Fitting a nanobody to the surface of PhoP

The site on PhoP, the alkaline phosphatase synthesis transcriptional regulatory protein, poses a problem of mixed chemistry. Leucines and aromatic rings lie among lysines, a glutamate and polar loops, so a binder has to cover greasy surface without stranding the polar groups beside it. Our binder is a nanobody, and we change it in steps, comparing each variant with the incumbent, the best design so far. Every structure and every gain or loss in binding comes from computation, unconfirmed by measurement.

Here is the target: MEVIARVKAQLRRCSEFNYNEKKHTETIVVGELKLDTNSCVIYKGDKPISITSIEYKLLLLLMGNPKKVFTKKQIFESVWNEPFYGDDNTIMVHISKLRDKIEEDSKNPVYLKTIRGLGYKFESKK

And here is the starting nanobody: DVQLQASGGGSVQAGGSLRLSCVASQNISSLFMIGWYRQVPGSQRERVALIIGRYTIYAGSVEGRFTISRDNAKNSIYLQMNNLKPEDSAVYYCRAFDSRSYWGQGTQVTVSS

Folding the sequences together gives this model.
Amino acid sequence: MEVIARVKAQLRRCSEFNYNEKKHTETIVVGELKLDTNSCVIYKGDKPISITSIEYKLLLLLMGNPKKVFTKKQIFESVWNEPFYGDDNTIMVHISKLRDKIEEDSKNPVYLKTIRGLGYKFESKK
Amino acid sequence: DVQLQASGGGSVQAGGSLRLSCVASQNISSLFMIGWYRQVPGSQRERVALIIGRYTIYAGSVEGRFTISRDNAKNSIYLQMNNLKPEDSAVYYCRAFDSRSYWGQGTQVTVSS
Repeated sequence: MEVIARVKAQLRRCSEFNYNEKKHTETIVVGELKLDTNSCVIYKGDKPISITSIEYKLLLLLMGNPKKVFTKKQIFESVWNEPFYGDDNTIMVHISKLRDKIEEDSKNPVYLKTIRGLGYKFESKK
Repeated sequence: DVQLQASGGGSVQAGGSLRLSCVASQNISSLFMIGWYRQVPGSQRERVALIIGRYTIYAGSVEGRFTISRDNAKNSIYLQMNNLKPEDSAVYYCRAFDSRSYWGQGTQVTVSS
């Protein structure tokens, strides 16, 4: 009984936070995704998803330049602010984690696409 | 901590121009992002123009009229605002971001019809 009430209070507090944030927040919009440019939050529809600092940087770069193909070198040097030495495992790990958060099916991405042999781009389907 | 000092605001008639400056306390080339936001009373701050690495991102409402630039030697960024409209009236803030946000104090821009 009391444990259920505490869980509902926790859920209500999260819902009231999202509900009370009805005012328009400046966002970069691609399809149903809305990146809050002031904080590390991306909205999928009305639902906020917390993202890491690296994920925020990736999304800001990619969503801020939709349809542009960014090479792995361009992404690494912009996000990590360090020279790219050709090891792309770091980028692939973060791209995979992002897809898990923003794509309906991470195995069939419609927003964060790999352009084989070139890099990545962010786009919306029509 | 990054300290940011914005300046250059003022009053101008519609169609006029202003240039804003923001000076950072540290090397701006080491930051992921630096740029400009604006806020009218009762609204959230909105993106105006950002520099991320060698790339720039503009809000649609200012693209073609505003130009962001930087001078790494002076640790400064600038916002050249041309063909100003009354709806551009706001307090303009500079922001830097790496792992967290740093905000400067605002500078008021007022555009009269």

Numbering runs straight along each chain, with no antibody scheme, and swaps are always in the binder.

We begin with R54Y and F97R. In CDR2, Arg54 only grazes the target's Gln74, while Phe97 in CDR3 rests against target Cys40, Tyr56 and Lys57. After these swaps, the binder is predicted to show a large loss in affinity relative to the incumbent. No reliable pose emerges. Trading a packed ring for a positive charge beside a lysine is a plausible cause, though the swaps cannot be separated.

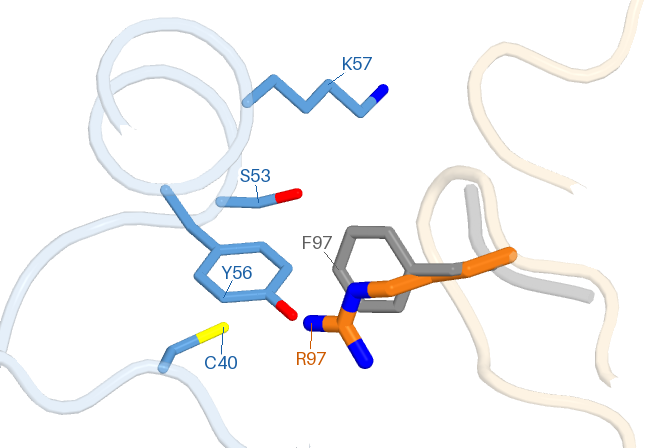
F97R overlaid on the earlier pose near target Cys40, Tyr56 and Lys57, with the old side chain gray, the new one orange and target residues blue. Only one of the repeated predictions is pictured each time, with dashes for its possible hydrogen bonds; the discussion ignores those that don't recur across predictions.

Next come S29P and I57T. The backbone of Ser29 in CDR1 hydrogen-bonds to target Asn81, and Ile57 in CDR2 lies against target Gly64. This mutant is expected to bind far less avidly than the incumbent, and it finds no dependable placement. Proline lacks a backbone NH and may distort CDR1, but this step alone cannot assign blame.

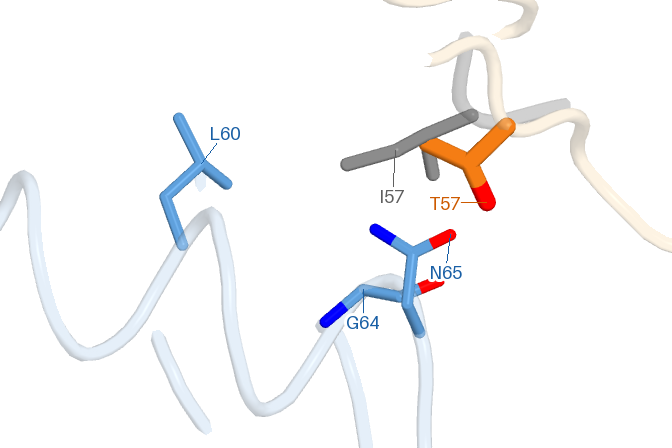
I57T overlaid on the earlier pose near target Leu60, Gly64 and Asn65.

Now take T56P and R100L. Thr56 in CDR2 brushes target Asn65, and Arg100 in CDR3 has no lasting contact. Against the target, the modelled variant performs better than the incumbent, so both swaps carry forward. Pro56 still brushes Asn65, and Leu100 just reaches target Arg12. The pose shifts, bringing binder Ile52 onto target Leu61 and taking binder Arg47 off target Ile28. The light new contacts explain little. Perhaps proline steadies CDR2, or losing a positive charge near Arg12 helps.

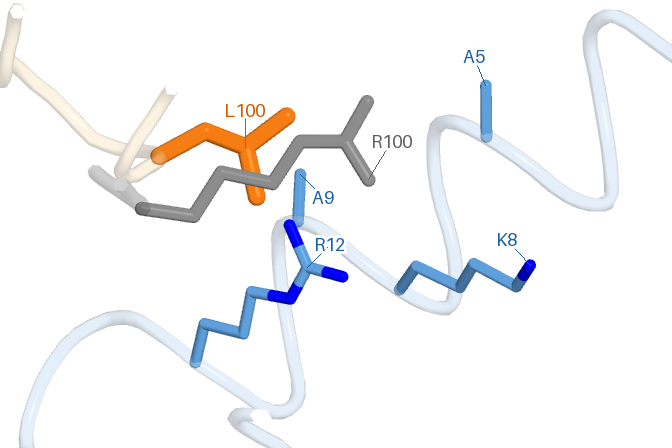
R100L near target Lys8, Ala9 and Arg12, with the old binder overlaid on the new pose.

The following step pairs I57L with S99F. Ile57 sits on target Gly64, and Ser99 in CDR3 skims target Ala9 and Arg13. With these swaps, we predict a loss in affinity. Leu57 keeps the Gly64 contact, and Phe99 meets target Phe17. As the binder moves, its Tyr37 gains packing on target Glu26 and its Gln44 leaves target Thr25. The new aromatic contact may not repay that rearrangement.

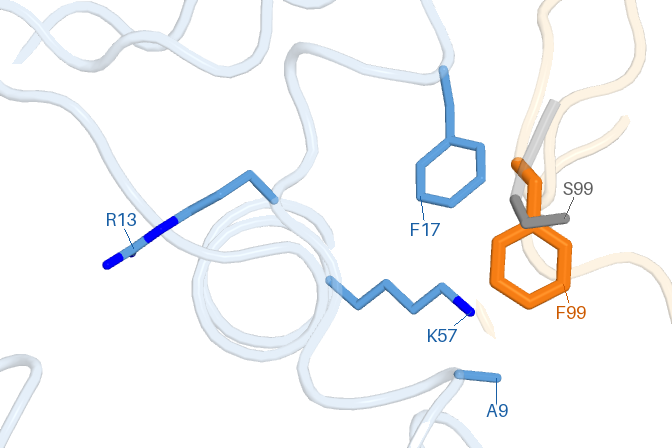
S99F with target Ala9, Arg13, Phe17 and Lys57.

Consider Y55A with S99G. Tyr55 in CDR2 nestles among target Leu61, Lys68, Phe70 and Gln74, whereas Ser99 makes only its glancing contacts. The mutant should, by prediction, bind much less avidly than the incumbent. No credible complex forms in the model. Alanine probably leaves the ring's space unfilled, although glycine could also loosen CDR3.

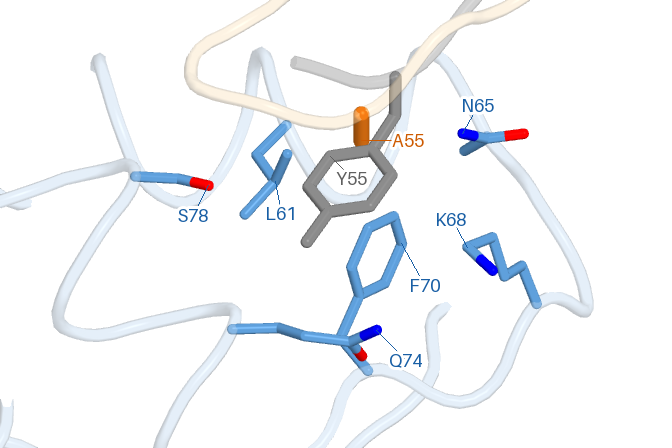
Y55A with target Leu61, Lys68, Phe70 and Gln74.

We turn to CDR1 for S30N and M33W. Ser30 lightly touches target Asn81, and Met33 does the same at target Thr37 and Leu60. The computed variant performs on par with the incumbent, which stays. Asn30 remains marginal, while Trp33 hydrogen-bonds to target Tyr56. In a shifted pose, binder Ser29 makes a backbone bond to Asn81 and binder Ile57 reaches Leu60, but binder Asp98 loses its salt bridge to target Lys57. Gains and losses seem to cancel.

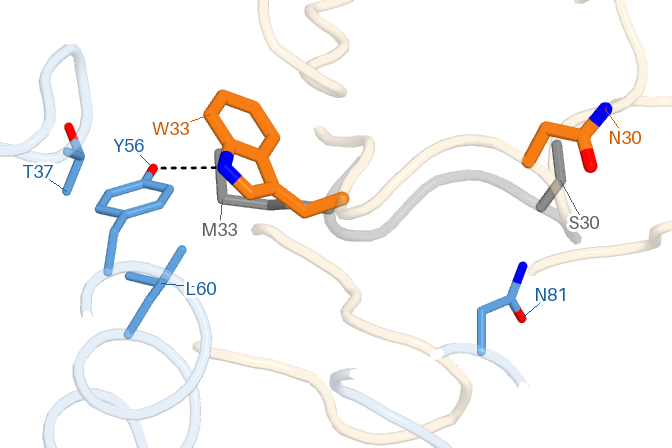
M33W and S30N with target Thr37, Tyr56, Leu60 and Asn81.

Also in CDR1 are S30L and F32D. Ser30 sits at the edge of target Asn81, and Phe32 covers target Lys57, Leu60, Ser78 and Val79. After these swaps, the binder is expected to show a steep drop in affinity, with no trustworthy pose. Aspartate might seem a good partner for the lysine, but it probably cannot replace a ring lying over leucine and valine.

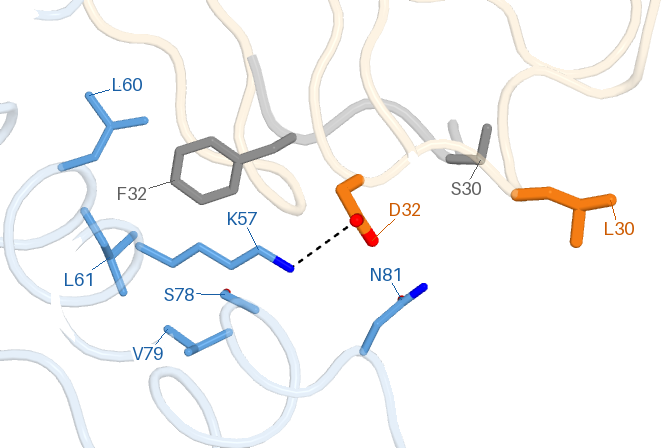
F32D and S30L with target Lys57, Leu60, Ser78, Val79 and Asn81.

In CDR3 we try R95S and S99Q. Arg95 hydrogen-bonds to the backbone of target Thr37, and both bonds to and leans on target Asn38. Ser99 skims target Ala9 and Arg13. This mutant is predicted to bind less avidly than the incumbent. Ser95 holds no stable contact, and Gln99 merely grazes target Lys57. Serine is likely too short to reach the loop that arginine holds.

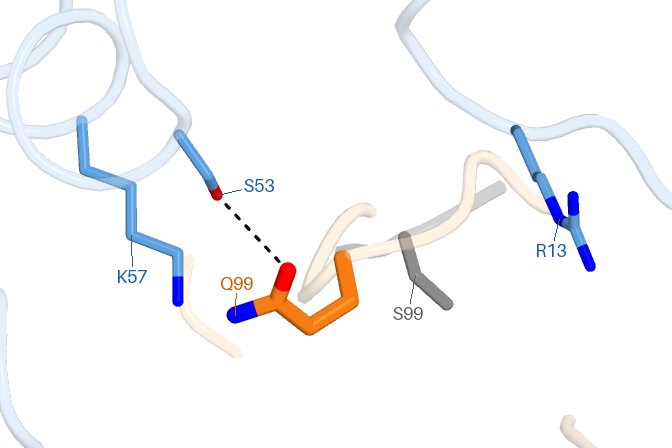
S99Q with target Arg13, Ser53 and Lys57.

Then R95S appears with F32E, changing both the arginine at the target's Thr37 loop and the ring over target Lys57, Leu60, Ser78 and Val79. In the model, this variant performs far worse than the incumbent and has no convincing pose. The earlier R95S variant still docked, which suggests that acid at position 32 adds to the damage.

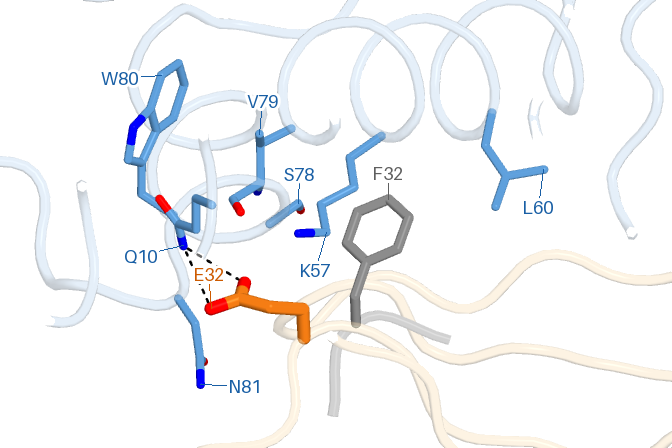
F32E with target Lys57, Leu60, Ser78 and Val79.

Our next pair is S30T and Y55F, at the serine beside target Asn81 and the tyrosine among target Leu61, Lys68, Phe70 and Gln74. After these swaps, the binder shows predicted parity in affinity with the incumbent, and neither is kept. Thr30 makes a backbone hydrogen bond to Asn81, and Phe55 keeps all the tyrosine's packing partners. The hydroxyl therefore looks dispensable.

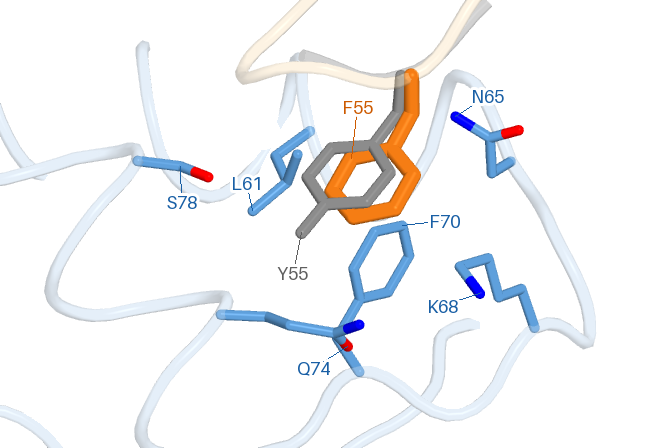
Y55F with target Leu61, Lys68, Phe70 and Gln74.

With M33L and L100G, we alter Met33, which brushes target Thr37 and Leu60, and Leu100, which brushes target Arg12. The mutant is expected to bind about as the incumbent does, so the incumbent stands. Leu33 grazes Leu60, Gly100 has no persistent partner, and a shift gives binder Arg54 a salt bridge to target Glu77. Neither original side chain seems essential here, unless that bridge masks a loss.

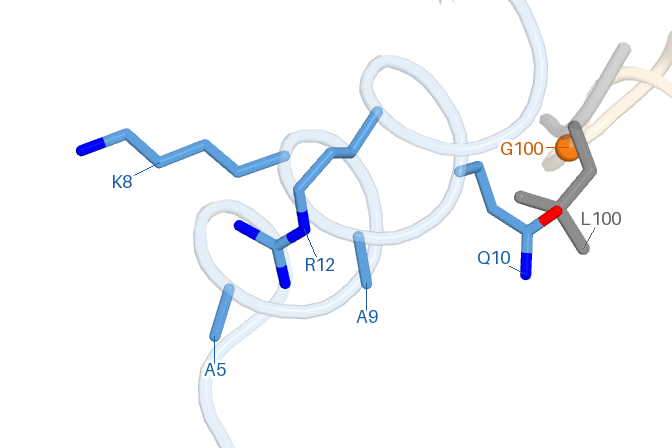
L100G with target Lys8, Ala9 and Arg12.

Back in CDR2, we make I52L and Y55W. Ile52 presses on target Leu60 and Leu61, and Tyr55 occupies its place by target Leu61, Lys68, Phe70 and Gln74. Against the target, the modelled variant performs worse than the incumbent. Both new residues keep the same partners, so the contacts do not explain the loss. Altered branching or a bulkier ring may fit less comfortably.

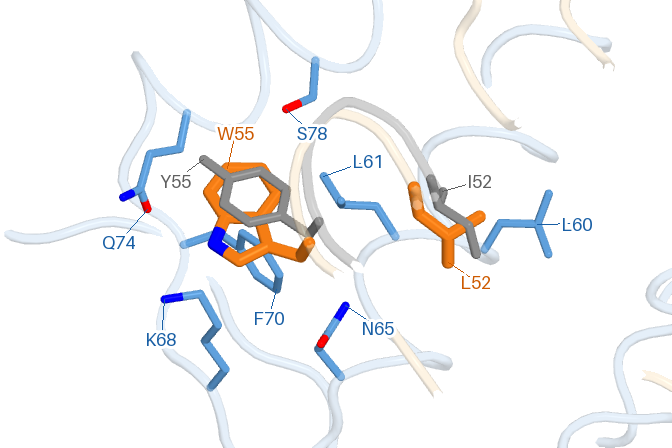
Y55W and I52L with target Leu60, Leu61, Lys68, Phe70 and Gln74.

Y55L and P56Y replace that same tyrosine and the proline that brushes target Asn65. After them, the computed affinity falls far below the incumbent's, and no pose can be trusted. Leucine is greasy but lacks a flat face, and removing proline may also relax the loop.

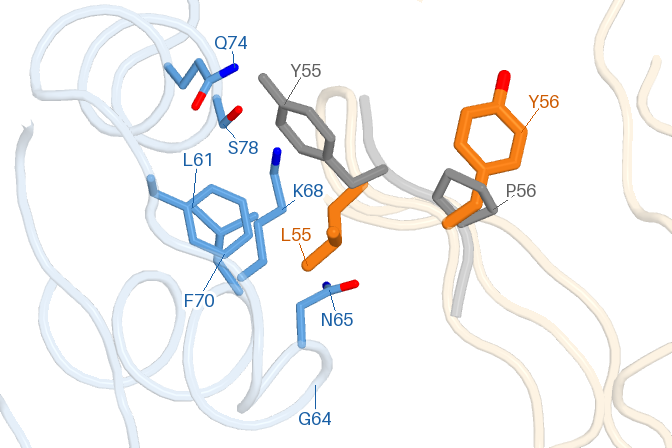
Y55L and P56Y overlaid on the earlier pose near target Leu61, Asn65, Lys68 and Phe70.

Now we combine G53S and F97W. Gly53 in CDR2 hardly meets target Ser78, and Phe97 lies on target Tyr56 and Lys57. This mutant is predicted to bind more avidly, and it becomes the incumbent. In a shifted pose, the binder's Ser53 packs against Ser78 and hydrogen-bonds to it, while Trp97 keeps Tyr56 and Lys57. A small hydroxyl may fill a polar gap, and the broader ring may cover more surface. Either could account for the gain.

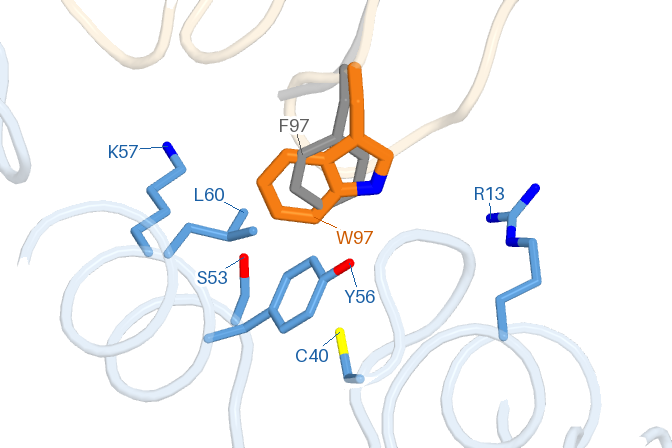
F97W with target Cys40, Tyr56, Lys57 and Leu60.

Another step joins F32L and Y55H. Phe32 covers target Lys57, Leu60, Ser78 and Val79, and Tyr55 contacts target Leu61, Lys68 and Phe70. The modelled variant performs far worse than the incumbent, without a believable pose. Leucine gives up the ring, and histidine is smaller and more polar than tyrosine, so either patch may be poorly covered.

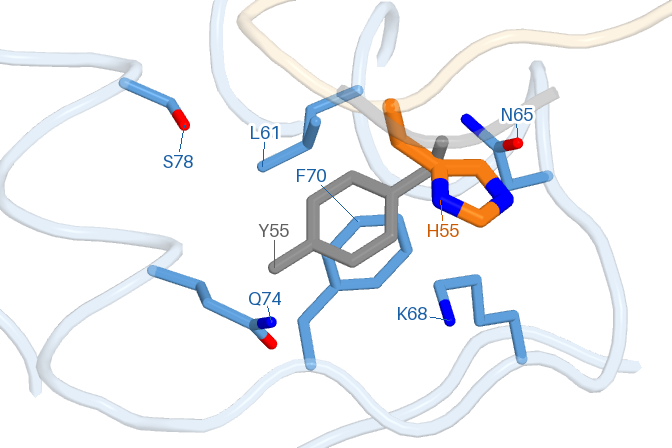
Y55H with target Leu61, Lys68, Phe70 and Gln74.

I57T returns, this time with S101N. Ile57 rests on target Gly64, and Ser101 in CDR3 has no regular partner. After these swaps, the binder is predicted to show a gain in affinity, and both are kept. Thr57 hydrogen-bonds to the Gly64 backbone, and Asn101 bonds to target Asn18 and the backbone of target Asn38. The pose moves so that binder Tyr55 regains target Gln74, binder Arg95 adds a bond to target Thr37 and binder Trp97 reaches target Cys14, while binder Phe32 leaves target Val79. Satisfying exposed polar groups probably helps. Since threonine is acceptable here, S29P becomes the likelier cause of the earlier collapse.

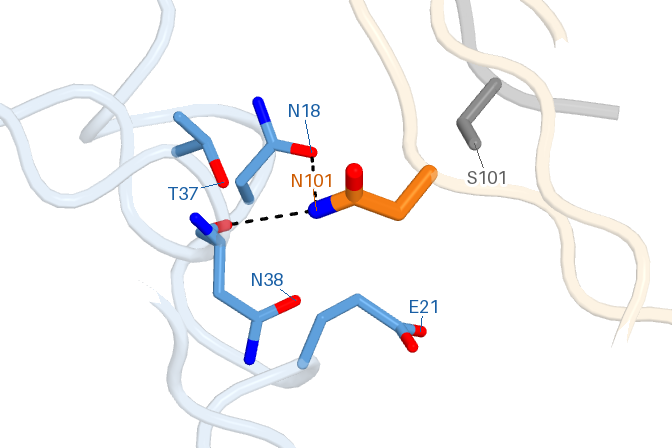
S101N with target Asn18, Glu21, Thr37 and Asn38.

That variant is the best of the run, carrying G53S, T56P, I57T, F97W, R100L and S101N. Its modelled interface is confident, and it is predicted to bind far better than the start.

Its sequence is: DVQLQASGGGSVQAGGSLRLSCVASQNISSLFMIGWYRQVPGSQRERVALIISRYPTYAGSVEGRFTISRDNAKNSIYLQMNNLKPEDSAVYYCRAWDSLNYWGQGTQVTVSS

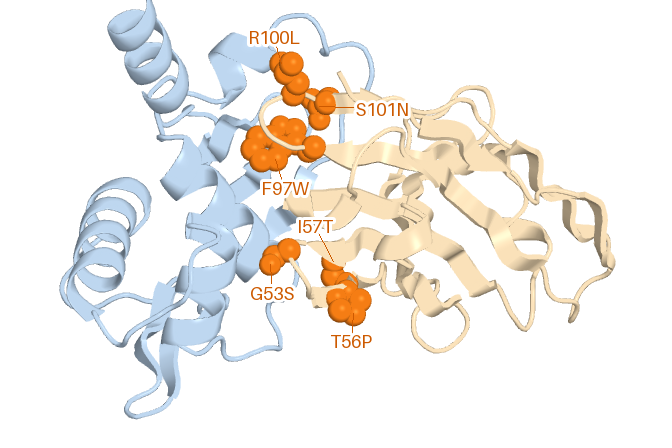
The final complex, with the target pale blue, the binder pale orange and side chains that differ from the start as orange spheres.

So what does this target want? The predictions favor aromatic rings along and beside its Tyr56 to Gly64 helix: binder Phe32 over Lys57 and Leu60, tyrosine or phenylalanine at binder position 55 against Leu61, Lys68, Phe70 and Gln74, and binder Trp97 against Cys14, Cys40, Tyr56 and Lys57. Binder Ile52 supplies branched packing on the leucines.

Around that core, they favor hydrogen-bonding side chains of suitable reach: binder Ser53 to target Ser78, Thr57 to the target's Gly64 backbone, Arg95 to target Thr37, and Asn101 to target Asn18 and Asn38. The framework contributes too, with binder Tyr37 and Arg47 holding target Glu26. Binder Pro56 and Leu100 accompany a gain, while positions 30 and 33 appear fairly tolerant.

The predictions disfavor charge in place of the rings at binder positions 32 and 97, leucine at 32, anything tried at 55 other than tyrosine or phenylalanine, a short residue at 95 and proline at 29. Because the swaps come in pairs, each of these preferences remains an inference.